# Editing a minibinder against a Bacillales viral defense regulator

The starting design was a 67-residue minibinder of three helices, lying against a transcriptional regulator of a viral defense system from Bacillales.

Target sequence: MKRISVQTEIEKAIQQLEQGSLISAQDFLDIGNYEAVKRALSRLNNEGKLTRVLRGLYQTPNYNTFLKKDIGASPNKVAEKFAEKFGWTIAPAEDTALNELGLSTQVPAKYTFISDGPTKKYTLDNGIDIYFKHKANKEISKLSKKEAIVIEAIQTISQEKMNDQIRKKLFNTLNEDEMNHLLEQGKSMRYWIYDELKNMQDGHNYL

Starting design: SLEELREKLLKLLEEFKNAPKEEKEEYENQLNEVIEEIINYLSKHYGFQAVYEFIEAVNQVIFEYRQ

Computed backbone of the complex, before any changes:
Amino acid sequence: MKRISVQTEIEKAIQQLEQGSLISAQDFLDIGNYEAVKRALSRLNNEGKLTRVLRGLYQTPNYNTFLKKDIGASPNKVAEKFAEKFGWTIAPAEDTALNELGLSTQVPAKYTFISDGPTKKYTLDNGIDIYFKHKANKEISKLSKKEAIVIEAIQTISQEKMNDQIRKKLFNTLNEDEMNHLLEQGKSMRYWIYDELKNMQDGHNYL
Amino acid sequence: SLEELREKLLKLLEEFKNAPKEEKEEYENQLNEVIEEIINYLSKHYGFQAVYEFIEAVNQVIFEYRQ
Repeated sequence: MKRISVQTEIEKAIQQLEQGSLISAQDFLDIGNYEAVKRALSRLNNEGKLTRVLRGLYQTPNYNTFLKKDIGASPNKVAEKFAEKFGWTIAPAEDTALNELGLSTQVPAKYTFISDGPTKKYTLDNGIDIYFKHKANKEISKLSKKEAIVIEAIQTISQEKMNDQIRKKLFNTLNEDEMNHLLEQGKSMRYWIYDELKNMQDGHNYL
Repeated sequence: SLEELREKLLKLLEEFKNAPKEEKEEYENQLNEVIEEIINYLSKHYGFQAVYEFIEAVNQVIFEYRQ
């Protein structure tokens, strides 16, 4: 009876994952010890069966049928993997928030996240920077990810630059429950942000 | 149609990939226009999750080809 290797067991486990899954040695400690798993992941990467994203983090194959191309790791998914590992609550911020909502089509060179964890920077193998900016985030902890992105987008645009076209785009991103929830939570936010949330709903009614 | 926009996007992506560095910005401007049209279509017909997934994928391709 032949013993099945750690690498073979990990390869089988990977085949059960969704395409583009992010994995690390910690995900396979039920299969082997840390050093054995780490070596197995390194060998799978050398064989082209995994792509290294940064030290200790790999992506499973990720083919996109719409674009007909293998796709690199999403910085948002990488940030979520770190948030999960360290217990942080995060949301995209600044230009990252605008891009993720489709309000800006320019591809960010840096991905910024607000976080209740410490301020940190990670550089991916492909050169993308991920910034975590520490922020006391009571407001974020009460919001869904999409709701938090909308609030961060409003702050990034600023009171001065908000206009009806932007309000319409933001409103169309939200369903009724999300809009109502943001209006309720907005009562405790800065007054101009709350005013913009009201204008998003009222502006829809006039248009 | 979405298929017409997809074909235009794929053609522009290939041109962008192969473009000399000094021409990349102009191709990126053309890409941004097509991407906006696709986002508008997806937003109207499929919703935010489809928009989010498309943006994440196309960002990675453009970032790769920008280099």

Binder helix 1 rested on a target loop containing Phe66, Leu67 and Lys68, while helix 2 touched target Gly102 and Thr105. Helix 3 made the most extensive contact, running from target Leu101 and Lys146 past Asn76 to Val107 and Lys69.

All structures and outcomes here are model predictions, so experiments might show different effects on binding. Each step edited the current lead, the best design so far, and was compared with it.

## Step 1: Leu9→Phe and Glu56→Lys

Binder Leu9 grazed target Phe66 and Leu67. Glu56 hydrogen-bonded to target Ser74 and Asn76, close to the like-charged Glu100. The variant ranked lower. Phe9 packed on Leu67, but Lys56 lost the hydrogen bonds and sat near target Lys77, perhaps trading one repulsion for another.

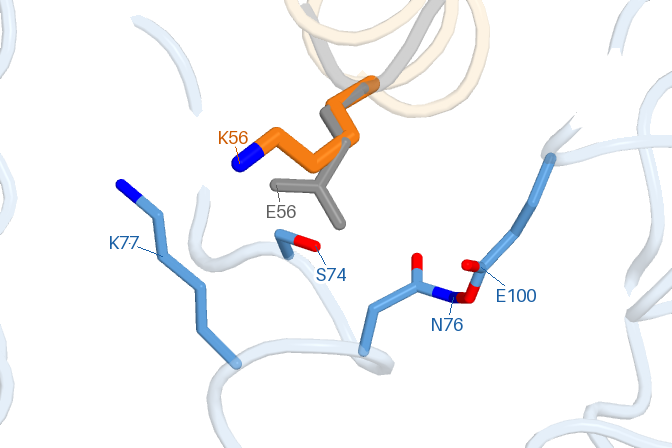
Glu56→Lys beside target Ser74, Asn76, Lys77 and Glu100, with the old side chain gray, the new one orange and target residues blue. Each close-up shows one of several predicted models, with close polar atoms joined by dashes; some don't hold up in repeat predictions, and the text doesn't count them.

## Step 2: Glu56→Gln

The same binder glutamate, bonded to target Ser74 and Asn76, became an amide. This design ranked higher and became the current lead. Gln56 kept both partners while shedding the charge, which probably suited a site flanked by the target's acidic Glu100 and basic Lys77.

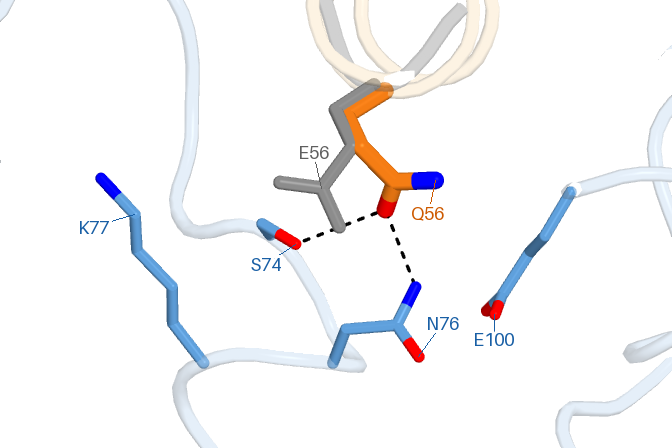
Glu56→Gln with target Ser74, Asn76, Lys77 and Glu100.

## Step 3: Arg6→Leu

Binder Arg6 hydrogen-bonded to the backbone of target Thr65 and Phe66 and packed on Phe66, near the like-charged Lys68. With leucine, the design ranked lower. Leu6 still packed on Phe66, but binder Leu2 and Phe54 lost that contact. Giving up the backbone bonds likely outweighed any relief from repulsion.

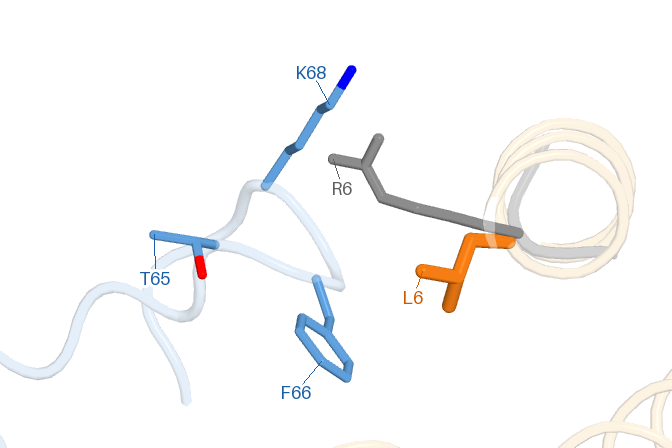
Arg6→Leu with target Thr65, Phe66 and Lys68.

## Step 4: Arg6→Tyr and Leu10→Tyr

Binder Arg6 held the target loop's backbone, and Leu10 packed on target Leu67 and Lys68. The pair ranked far lower. Tyr6 only packed on Phe66, Tyr10 kept only Lys68, and binder Leu2 and Phe54 again left Phe66. The bulky rings may have unseated the loop.

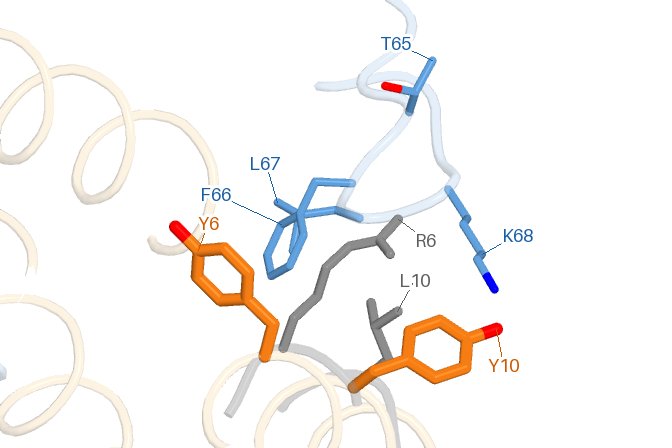
Arg6→Tyr and Leu10→Tyr with target Thr65, Phe66, Leu67 and Lys68.

## Step 5: Glu36→Asp

Binder Glu36 only brushed target Thr105. Shortening it left the ranking about the same, and the lead stayed. Asp36 skimmed target Gly102 and Thr105, suggesting that neither acid contributed much.

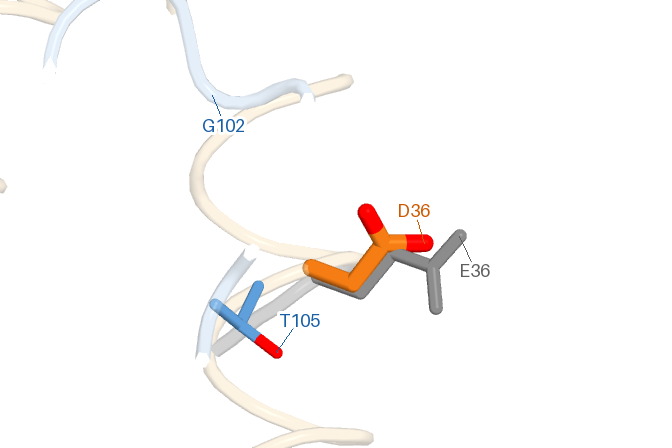
Glu36→Asp with target Gly102 and Thr105.

## Step 6: Leu13→Phe and Ala57→Thr

Binder Leu13 lay at the edge of target Leu67, and Ala57 packed on target Ile71. The result ranked far lower. Phe13 packed on Leu67 and Thr57 added target Asn64, while binder Leu10 lost target Lys68. Crowding is possible, though the contacts do not explain so large a drop.

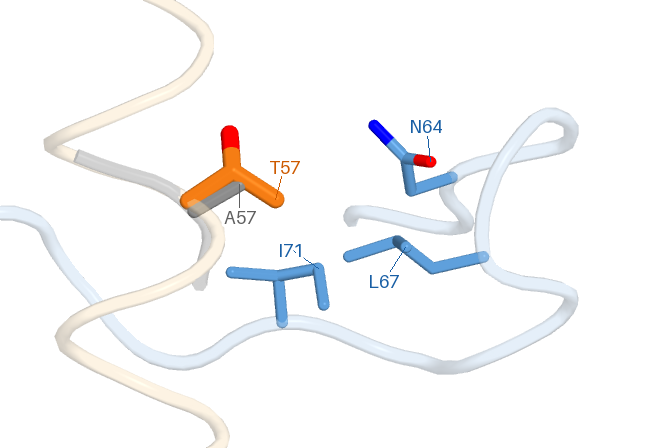
Ala57→Thr with target Asn64, Leu67 and Ile71.

## Step 7: Ile55→Met

Binder Ile55 packed on target Asn99. Methionine ranked about level, so isoleucine was kept. Met55 made only glancing contact with target Asn99, Ser104 and Thr105, implying that tight packing here was dispensable.

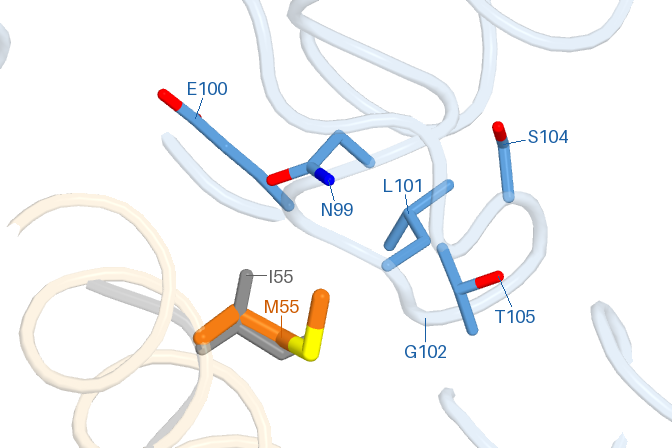
Ile55→Met with target Asn99, Glu100, Ser104 and Thr105.

## Step 8: Ile35→Ala and Ile39→Leu

Binder Ile35 and Ile39 rested on target Thr105 and Gly102, respectively. The ranking hardly moved, and neither edit was retained. Both replacements kept those partners, and binder Asn32 gained a backbone hydrogen bond to Thr105. The smaller alanine may have let the surfaces settle differently.

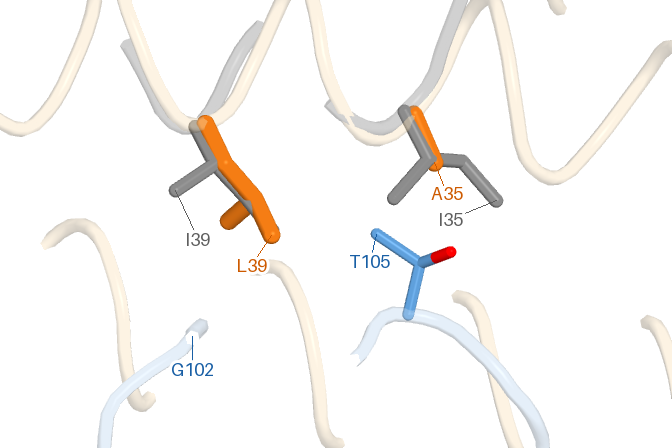
Ile35→Ala and Ile39→Leu with target Gly102 and Thr105.

## Step 9: Asn32→Asp

Binder Asn32 packed on target Thr105. The aspartate variant ranked alongside the lead without replacing it. Asp32 packed the same way, so the added charge apparently mattered little.

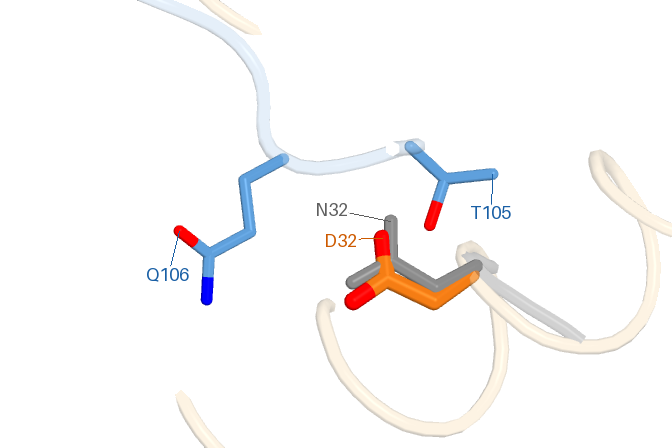
Asn32→Asp with target Thr105 and Gln106.

## Step 10: Phe48→Tyr and Val58→Ile

Binder Phe48 packed on target Leu101, Lys146 and Thr173, and Val58 scarcely reached target Leu67. Together the edits ranked about the same and were set aside. Tyr48 preserved the ring's packing and hydrogen-bonded to target Glu100, while Ile58 packed on Leu67. Binder Glu36 gained a salt bridge to target Lys169, but Gln56 lost its bond to target Asn76, so gains and losses may have cancelled.

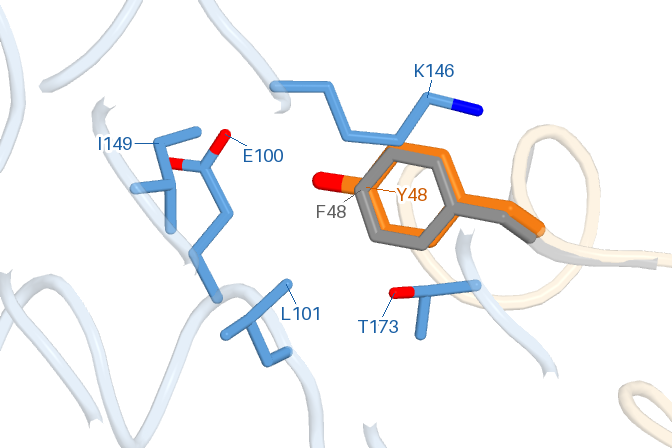
Phe48→Tyr with target Glu100, Leu101, Lys146 and Thr173.

## Step 11: Arg6→Ile

Binder Arg6, bonded to the backbone of target Thr65 and Phe66, gave way to a branched hydrocarbon. It ranked lower. Ile6 packed on Phe66 but, like leucine, had no side-chain donor for the backbone, the likely shortcoming of both.

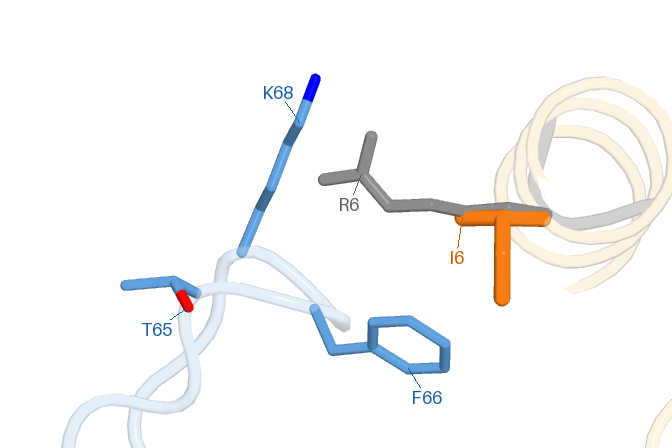
Arg6→Ile with target Thr65, Phe66 and Lys68.

## Step 12: Ile39→Tyr and Ile62→Phe

Binder Ile39 sat on target Gly102, and Ile62 on target Val107. This combination ranked far lower. The rings kept the same partners, and binder Gln67 even gained a hydrogen bond to the backbone of target Asn126. The contacts leave the drop unexplained, although either ring may have been too large.

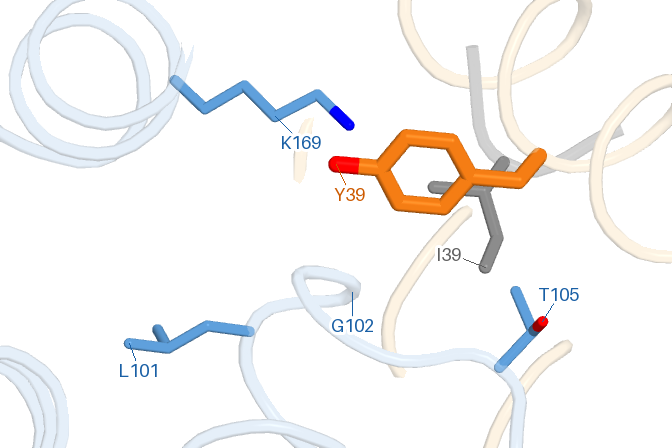
Ile39→Tyr with target Leu101, Gly102, Thr105 and Lys169.

## Step 13: Val61→Gln and Ile62→Tyr

Binder Val61 packed on target Lys69, and neighbouring Ile62 on target Val107. The design ranked far below the lead. Gln61 touched target Ile71 instead, while Tyr62 stayed on Val107. Binder Arg6, Leu10 and Phe63 lost contact with target Thr65, Lys68 and Asn126, respectively, hinting at a broader shift. A ring at 62 was common to this step and the previous one, but was never tested alone.

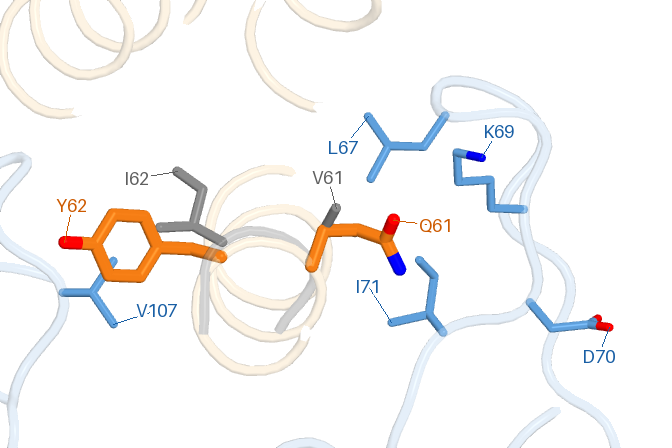
Val61→Gln and Ile62→Tyr with target Lys69, Ile71 and Val107.

## Step 14: Leu10→Ile and Phe54→Trp

Binder Leu10 lay against target Leu67 and Lys68, and Phe54 against target Phe66. A lower ranking followed. Trp54 still packed on Phe66, but Ile10 only grazed the loop, and binder Gln56 lost its bond to target Asn76. Leucine's shape may fit better, though the larger ring could also be responsible.

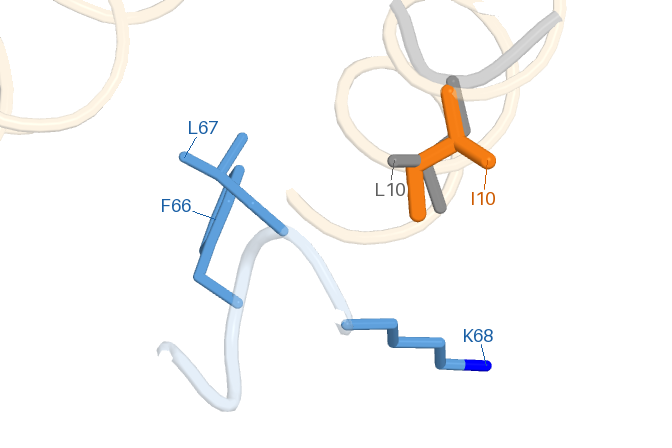
Leu10→Ile with target Phe66, Leu67 and Lys68.

## Step 15: Asn32→Ser and Phe48→Glu

Binder Asn32 touched target Thr105, while Phe48 packed among target Leu101, Lys146 and Thr173. The variant ranked lower. Ser32 hydrogen-bonded to Thr105 and Glu48 formed a salt bridge with Lys146, but the ring's packing vanished and binder Ile39 left target Gly102. The new polar contacts probably could not replace the buried nonpolar surface.

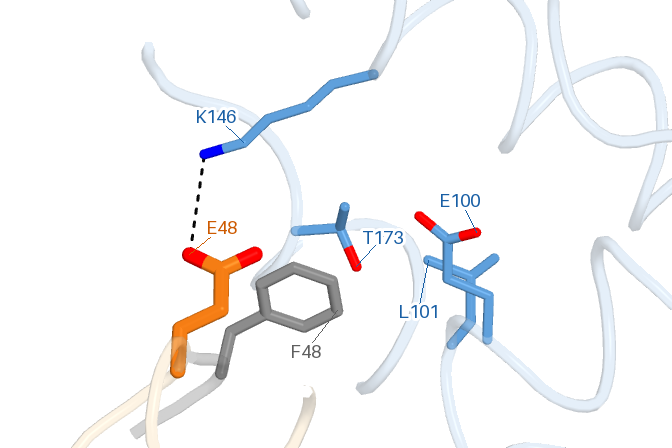
Phe48→Glu with target Glu100, Leu101, Lys146 and Thr173.

## Step 16: Arg6→Gln and Tyr52→Ser

Binder Arg6 bonded to the target loop's backbone near Lys68, and Tyr52 packed on target Glu100. The pair ranked higher and became the current lead. Gln6 kept the packing and backbone bond to target Phe66 without a positive charge. Ser52 hydrogen-bonded to Glu100, binder Phe48 and Ile55 now packed on it too, and binder Glu53 formed a salt bridge with target Lys77, although Gln56 lost its bond to target Asn76. Relieved repulsion, a closer fit around Glu100, or both could explain the gain.

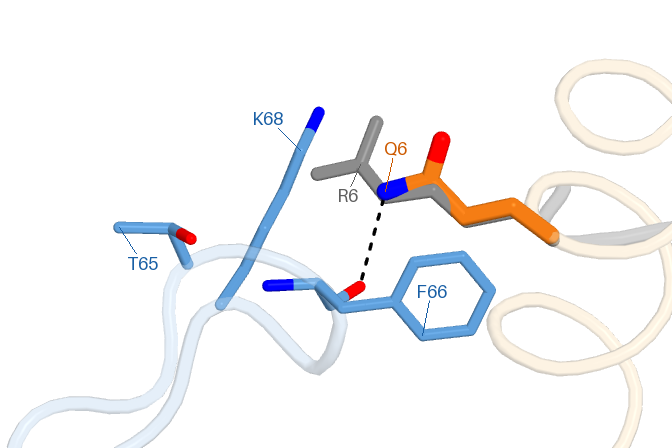
Arg6→Gln with target Thr65, Phe66 and Lys68.

## The resulting design

The best design overall carried Arg6→Gln, Tyr52→Ser and Glu56→Gln. It ranked far higher than the start, and its interface was predicted with confidence.

Final design: SLEELQEKLLKLLEEFKNAPKEEKEEYENQLNEVIEEIINYLSKHYGFQAVSEFIQAVNQVIFEYRQ

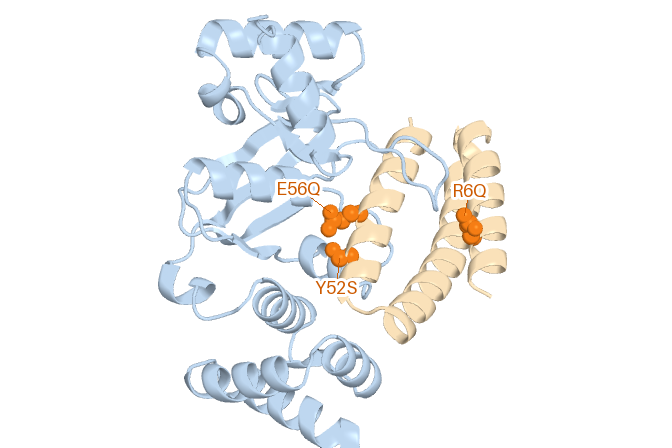
The whole final complex, with the target pale blue, the binder pale orange and the side chains that differ from the start as orange spheres.

## What this target wants from a binder

The predictions favor neutral, polar side chains near the target's charges. Glutamine at binder position 56, bonding to target Ser74 and Glu100 in the final model, has the clearest support. Glutamine at 6, reaching the backbone of target Phe66, and serine at 52, facing Glu100, were favored as a pair.

Packing appears best served by an aromatic ring at binder position 48, with Leu10 and Phe54 on the target's Phe66 loop, Val61 on its Lys69 and Ile62 on its Val107. Binder Asn59, Phe63 and Glu64 also met the target but went untested. Positions 32, 35, 36 and 55 tolerated modest changes.

The predictions argue against purely hydrophobic residues at 6. More tentatively, since these edits came in pairs, they disfavor lysine at 56, glutamate at 48, and added bulk at 10, 13, 39, 54, 57, 61 and 62.